Biochemist: The target is a bacterial reactive intermediate/imine deaminase: MPFSPGVLAGSTLYVAGHLGRDPVTSQLAKGGIEGETRQALANIGEVLKAAGMSFRDVTTVTAFITDFKEFDRFNTVYREFFPKDPPARATVQVAALNAGARVELQMIAVKP

The starting binder is a nanobody: QVQLVESGGGVVQPGRSLRLSCAASGFTSRNNLMGWYRQAPGKQRELVASIYSSDGDTNYADSVKGRFTISRDNSKNTMYLQMNSLKPEDTAVYYCAKKAFSRRRLYTYWGQGTQVTVSS

Structure prediction before any mutation:
């Protein structure tokens, strides 16, 4: 891949944009934006755990969505991973994402 | 020099058990994700089971839930896969893998693989 899934610099983890792809087959998860969101967050969770971090250490999220009509459905799943003290977030609608994906998530995490 | 060395593969009859071992050496990070993957001839490599160092959380492929158990022994730097009730469909080369940061970069390290064959 021409980019790293995450870069650890001191106490700060820069998490690349992740799609809701199965980490072995690279196919988008089934189940529409909910399935893709859950898979993207699971993939990010693996990067966080490898750095000794959790979702509680996430300070900033950028969410890219291809259709804002699906915003509430995206939020329903997102909320499962950030139930308390959510990080800062920007959410934008974009013309397209790679592989025809519905959502992409990019994050920064900081270990206290 | 980082290394992952699998052992414990072999030929067994359906319904029997095997225990795979993965010895890890040369790693300096305590925070890691380890797992077992398998690849049958002509098929893509698939995740079988994984275990996180930080909380010991485990994950299993649906096809092996209830039959396989992943565990680790930190005193020996060794991860295990206990495979019970083996089926012909479990025939594959099994690979140990570890995801860990080395300085700034996240790397995936692989073992050489160990063959498991389930047949009469």

How does it sit on the target?

Structural biologist: It has no reliably predicted position, so its contacts cannot be assigned. All structures and binding changes here are computed predictions, not measurements. Numbering runs sequentially along each chain rather than by an antibody scheme, and every substitution is in the nanobody.

Biochemist: What does Phe101 to Leu, in CDR3, do?

Structural biologist: Predicted binding is reduced relative to the start. The placement remains uncertain, so no contact explains the cost of losing the ring.

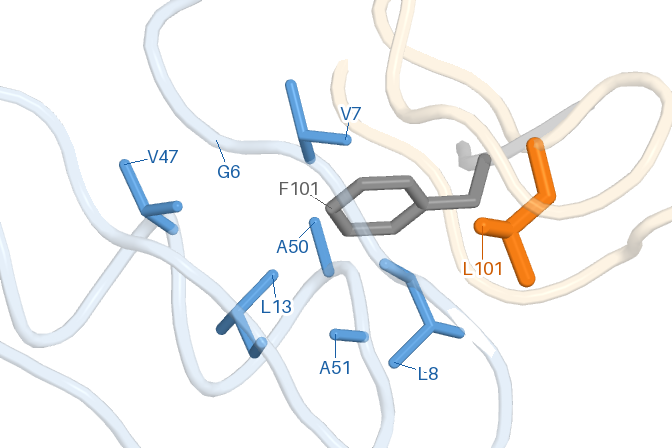
Phe101 to Leu, with the old side chain gray, the new one orange, and target residues including Val7, Leu13 and Ala50 blue. In every panel, a dashed line is a polar contact in that particular model; some don't hold up in repeat predictions, and the text doesn't count them.

Biochemist: And Lys99 to Met, also in CDR3?

Structural biologist: Removing the charge leaves predicted binding essentially unchanged and the pose unresolved. The starting design remains the current lead.

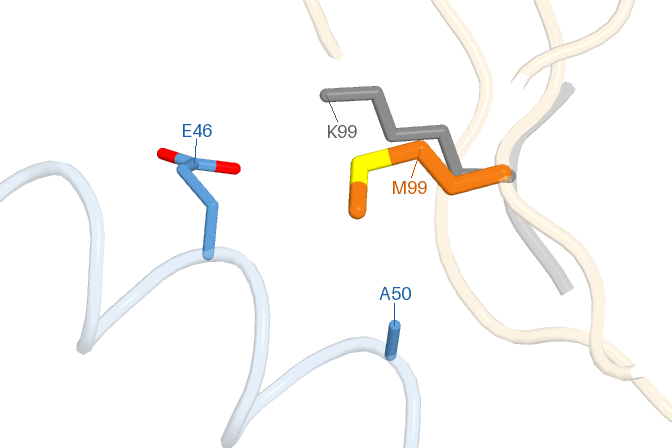
Lys99 to Met, with target Glu46 and Ala50.

Biochemist: What about Phe101 to Asp?

Structural biologist: This variant is predicted to bind worse, again without a dependable pose. Neither an aliphatic nor an acidic side chain stands in for Phe, which may reflect a need for aromatic bulk.

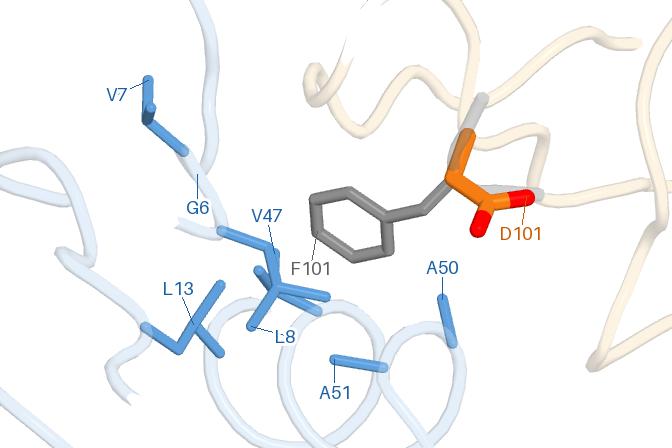
Phe101 to Asp, with target residues including Val7, Leu13 and Ala50.

Biochemist: How does Leu33 to Asn, in CDR1, fare?

Structural biologist: It scores below the current lead. A polar group may be unwelcome here, but there is no trustworthy placement to check that against.

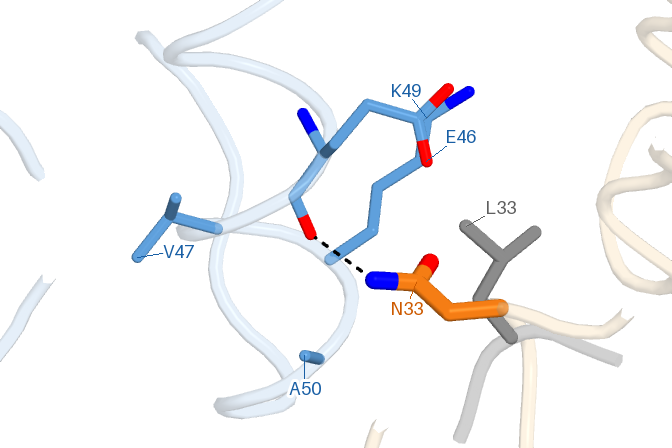
Leu33 to Asn, with target Glu46, Val47, Lys49 and Ala50.

Biochemist: And next door, Asn32 to Tyr?

Structural biologist: The modelled interaction gets stronger, and this becomes the current lead. The nanobody now has a defined position, though Tyr32 only grazes target Ala50. So light a touch hardly explains the gain; the ring might instead help shape CDR1.

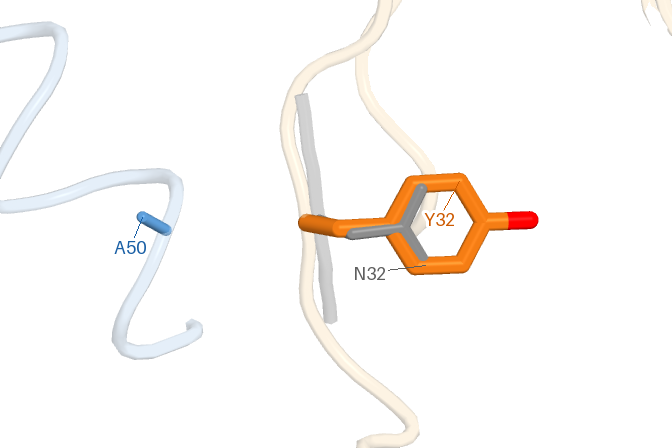
Asn32 to Tyr, with target Ala50.

Biochemist: With Tyr32 kept, what about Leu33 to Val plus Arg104 to Gly?

Structural biologist: Leu33 rests on Glu46 in the target's helix. Arg104, in CDR3, lies against target strand residues Val7 and Leu8, with a backbone-to-backbone hydrogen bond to Leu8. Predicted affinity increases greatly, and both substitutions join the current lead.

Val33 now meets target Lys49 and Ala50, while Gly104 keeps the backbone bond. Binder Tyr52 gains a hydrogen bond to target Glu46, binder Arg105 reaches target Ser4, and binder Leu106 pairs its backbone with target Gly6. Smaller side chains may let the loops settle against helix and strand, though neither substitution can take the credit from this variant alone.

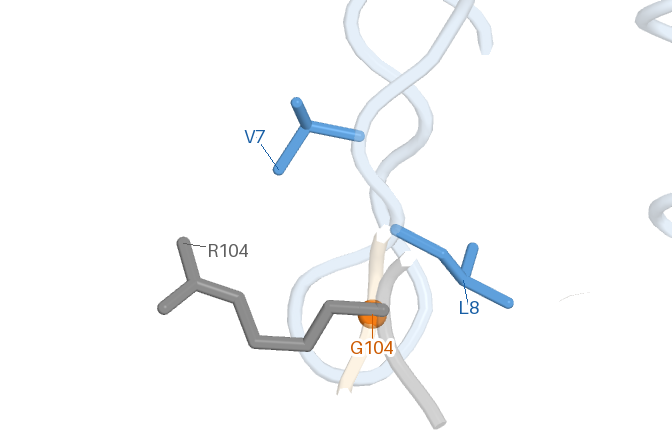
Arg104 to Gly, with target Val7 and Leu8.

Biochemist: What happens with Tyr52 to Asn and Leu106 to Ser?

Structural biologist: Tyr52, in CDR2, hydrogen-bonds to target Glu46 and leans on it and Lys49. Leu106 bonds to target Gly6 and touches it, Val47 and Ala50. The modelled interaction gets much weaker, and the pose becomes uncertain. Small polar residues probably cannot cover these surfaces, but the two effects cannot be separated.

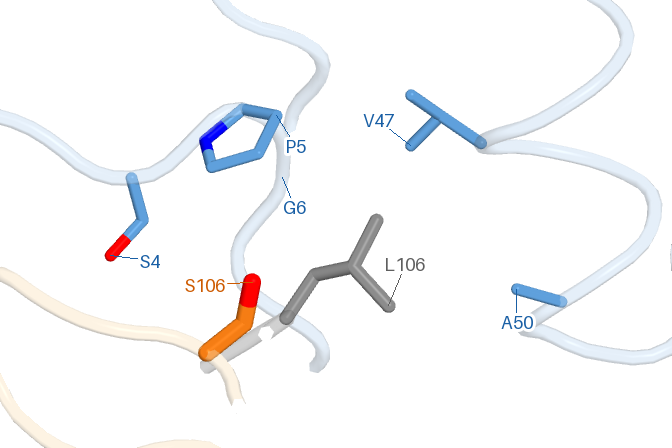
Leu106 to Ser, with target residues including Gly6, Val47 and Ala50.

Biochemist: And Gly104 to Lys?

Structural biologist: Gly104 makes just its backbone bond to target Leu8. With Lys, predicted affinity decreases. Lys104 retains the bond and adds packing against Leu8, but binder Arg105 loses target Ser4, and binder Leu106 loses both its bond and its packing with target Gly6. The side chain may shift the loop.

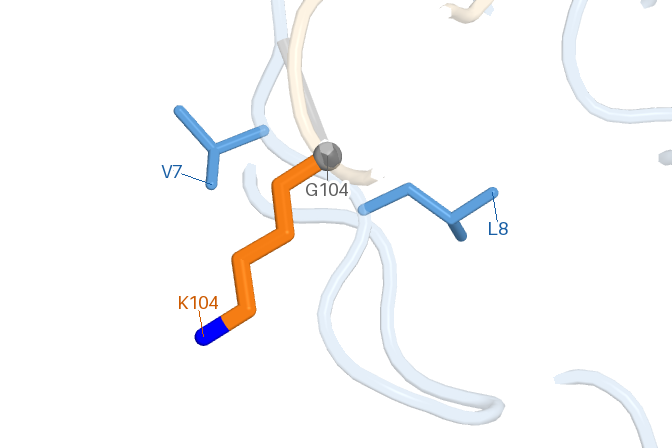
Gly104 to Lys, with target Val7 and Leu8.

Biochemist: What about Tyr52 to Ala with Gly104 to Arg?

Structural biologist: Tyr52 engages target Glu46 and Lys49, and Gly104 bonds to target Leu8. Predicted binding is about unchanged, so the current lead stays. Ala52 touches only Lys49, while Arg104 keeps the bond and lies on target Val7 and Leu8. The contacts with target Ser4 and Gly6 that vanish with Lys104 vanish here too, so the contacts do not explain the even result.

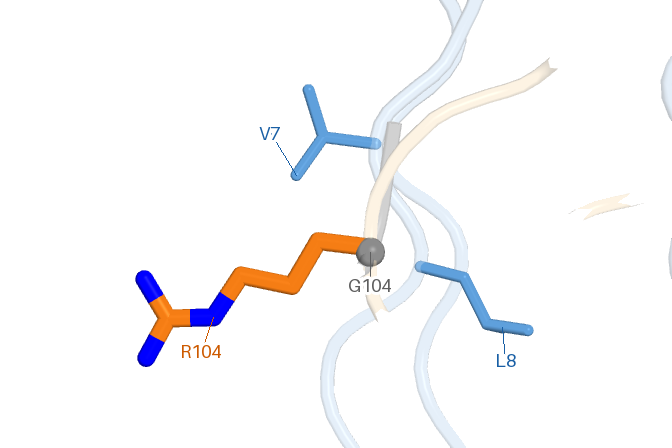
Gly104 to Arg, with target Val7 and Leu8.

Biochemist: And Gly104 to Leu together with Leu106 to Val?

Structural biologist: The original residues supply the backbone bonds to target Leu8 and Gly6. This variant scores far below the current lead and cannot be placed reliably. Bulk at 104 and branching near the backbone at 106 could each disturb that pairing.

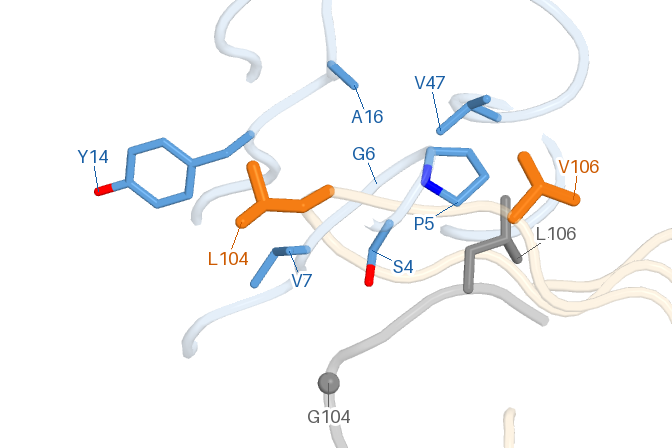
Gly104 to Leu and Leu106 to Val, laid onto the earlier design's pose, with target residues including Gly6, Val7 and Val47.

Biochemist: Back in CDR1, what does Asn31 to Tyr do?

Structural biologist: Asn31 sits against target Ala51 and Gly52, where the helix ends. Predicted binding is improved, and Tyr31 is carried into the current lead. It touches the same residues, so perhaps its flat ring simply covers these small neighbours better.

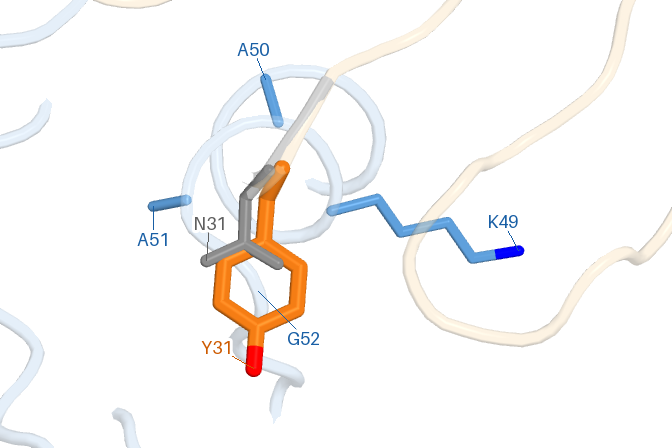
Asn31 to Tyr, with target Lys49, Ala50, Ala51 and Gly52.

Biochemist: How about Val33 to Tyr plus Tyr52 to His?

Structural biologist: Val33 contacts target Lys49 and Ala50, and Tyr52 contacts target Glu46 and Lys49. The variant is predicted to bind far worse. Tyr33 merely brushes Glu46, and His52 keeps Lys49 but loses the hydrogen bond. The binder's framework contacts change too: Tyr37 and Arg45 leave target Val24, Leu47 meets it instead, and Gln44 leaves target Thr25. That suggests the whole nanobody shifts, through either substitution or both.

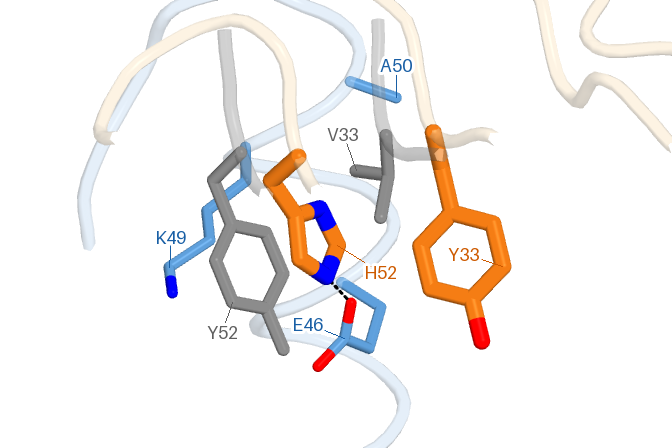
Val33 to Tyr and Tyr52 to His, with target Glu46, Lys49 and Ala50.

Biochemist: And Tyr52 to Asp with Lys99 to Pro?

Structural biologist: Both original residues hold target Glu46, Tyr52 by a hydrogen bond and Lys99 by a salt bridge. Predicted affinity decreases sharply. Asp52 forms a salt bridge with target Lys49, but Pro99 has no lasting contact. Binder Tyr31 loses target Ala51 and Gly52, and binder Val33 loses Lys49, although binder Leu47 gains target Val24. The new charge pair apparently cannot offset releasing Glu46, and proline may also distort CDR3.

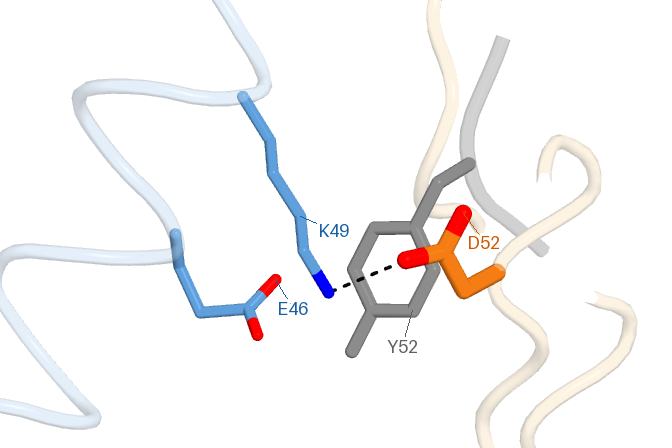
Tyr52 to Asp, with target Glu46 and Lys49.

Biochemist: What does Gly104 to Thr give?

Structural biologist: Gly104 has only its bond to target Leu8, and with Thr the modelled interaction gets weaker. Thr104 preserves the bond and presses against Leu8, but binder Arg105 comes off target Ser4, possibly because the loop adjusts around the added bulk.

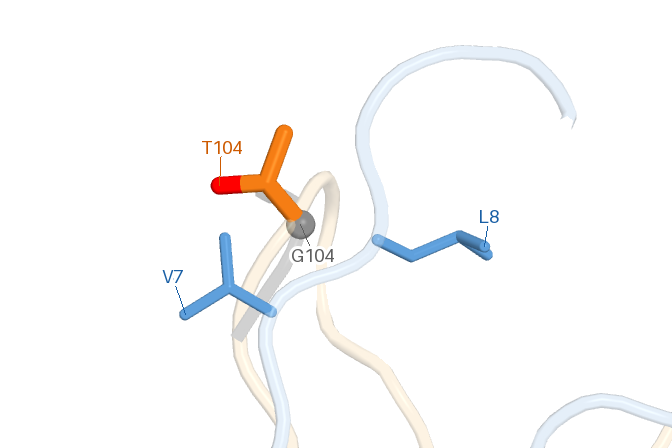
Gly104 to Thr, with target Val7 and Leu8.

Biochemist: And Ser54 to Pro, in CDR2?

Structural biologist: Ser54 only skims target Lys49 and Gly52. Predicted binding is reduced. Pro54 makes no persistent contact, and the salt bridge between binder Lys99 and target Glu46 disappears. Proline restricts the backbone, so the effect may travel through loop shape.

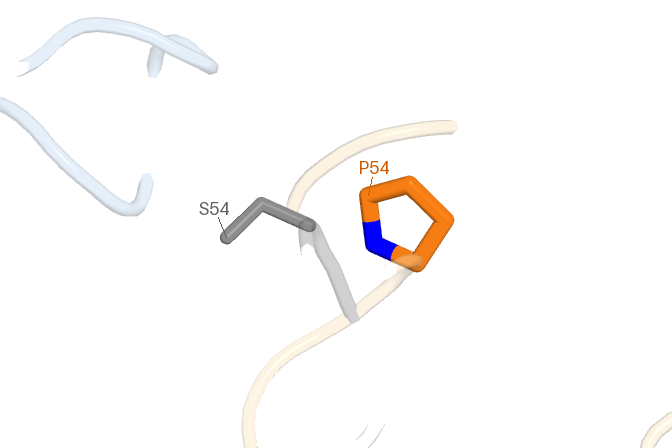
Ser54 to Pro, with the old binder laid onto the new pose and no target residue near enough to draw.

Biochemist: What about Gly104 to Ile?

Structural biologist: Replacing the glycine bonded to target Leu8 gives a variant that scores below the current lead. Ile104 keeps the bond and nestles against target Val7 and Leu8, but binder Lys99 loses its salt bridge and binder Phe101 loses target Gly6. Local packing seems to come at a price elsewhere.

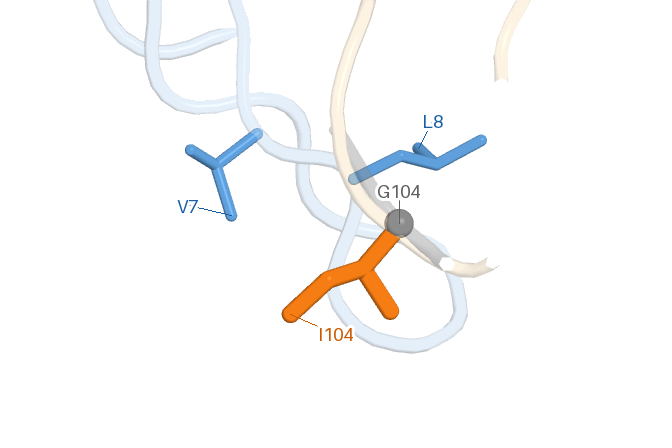
Gly104 to Ile, with target Val7 and Leu8.

Biochemist: How does Tyr31 to Ile compare?

Structural biologist: Tyr31 covers target Ala51 and Gly52. Predicted binding is greatly reduced. Ile31 still touches both, yet binder Val33, Lys99 and Phe101 lose their contacts with target Lys49, Glu46 and Gly6, respectively. Shape probably matters more than hydrophobicity here, with a branched chain fitting less well than a ring.

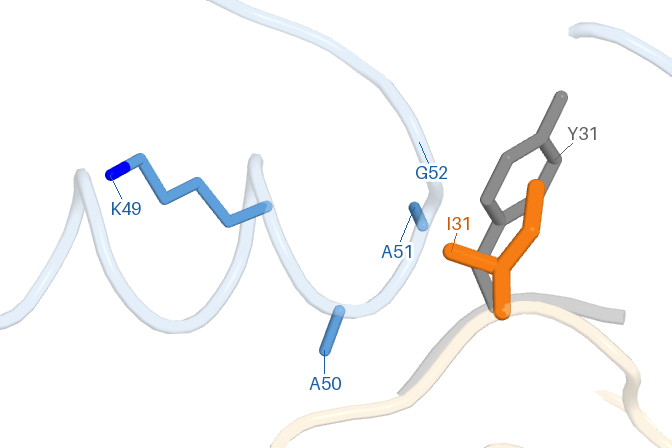
Tyr31 to Ile, with target Lys49, Ala50, Ala51 and Gly52.

Biochemist: And Gly104 to Arg on its own?

Structural biologist: Gly104 again contributes its backbone bond to target Leu8. The variant is predicted to bind much worse. Arg104 keeps the bond and rests on Leu8, while binder Val33, Arg45 and Arg105 lose target Lys49, Val24 and Ser4, respectively. This supports a role for glycine in the earlier large gain. Still, Arg is tolerated alongside binder Ala52 and Asn31, so its cost appears to depend on the other loops.

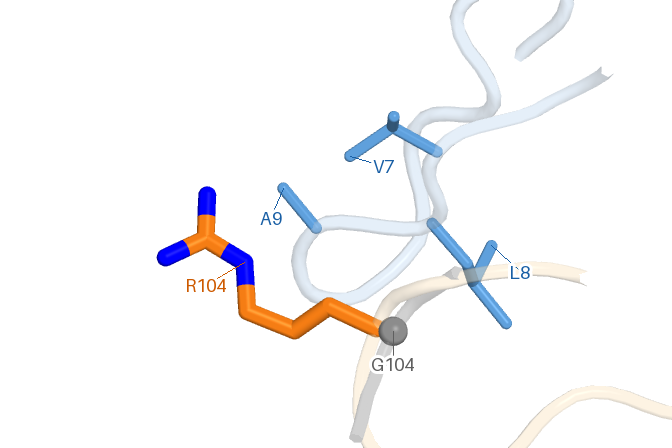
Gly104 to Arg, with target Val7, Leu8 and Ala9.

Biochemist: Which design comes out best overall?

Structural biologist: The one combining Asn31 to Tyr, Asn32 to Tyr, Leu33 to Val and Arg104 to Gly. It scores far above the start, with moderate confidence in its predicted interface. Its sequence is: QVQLVESGGGVVQPGRSLRLSCAASGFTSRYYVMGWYRQAPGKQRELVASIYSSDGDTNYADSVKGRFTISRDNSKNTMYLQMNSLKPEDTAVYYCAKKAFSRGRLYTYWGQGTQVTVSS

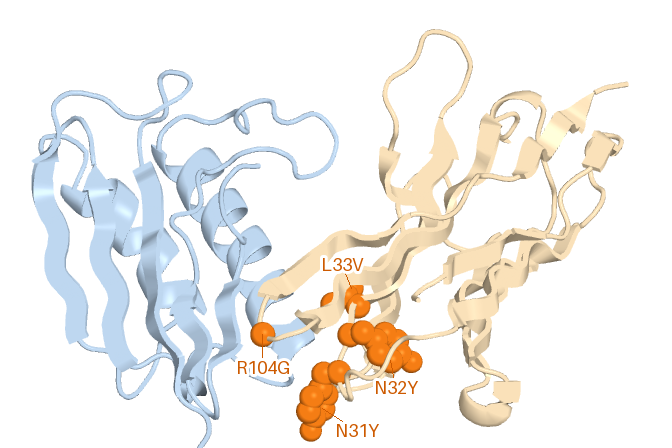
The whole final complex, with the target pale blue, the binder pale orange, and side chains that differ from the start as orange spheres.

Biochemist: So what does this target want from a binder?

Structural biologist: The predictions favor a CDR3 that pairs with the target's strand, through backbone bonds from Gly104 to target Leu8 and from Leu106 to target Gly6. Large hydrophobic side chains span strand and helix: binder Phe101 covers target Gly6 through Leu8, Leu13, Ala50 and Ala51, and binder Leu106 reaches target Val47.

Along the helix, they favor an aromatic ring at binder position 31 and probably a compact hydrophobic residue at 33, with Tyr32 seemingly helping indirectly. Binder Tyr52 and Lys99 give target Glu46 polar partners, and binder Asp55 pairs with target Lys49, though no variant isolates the worth of those bonds. The binder's framework residues Tyr37, Gln44 and Arg45 rest on the target loop at Val24 and Thr25.

The predictions disfavor Leu or Asp at binder position 101, Ile at 31, Asn at 33 and Pro at 54. At 104 they favor glycine: every single substitution of it adds local packing, yet loses contacts elsewhere and lowers predicted affinity.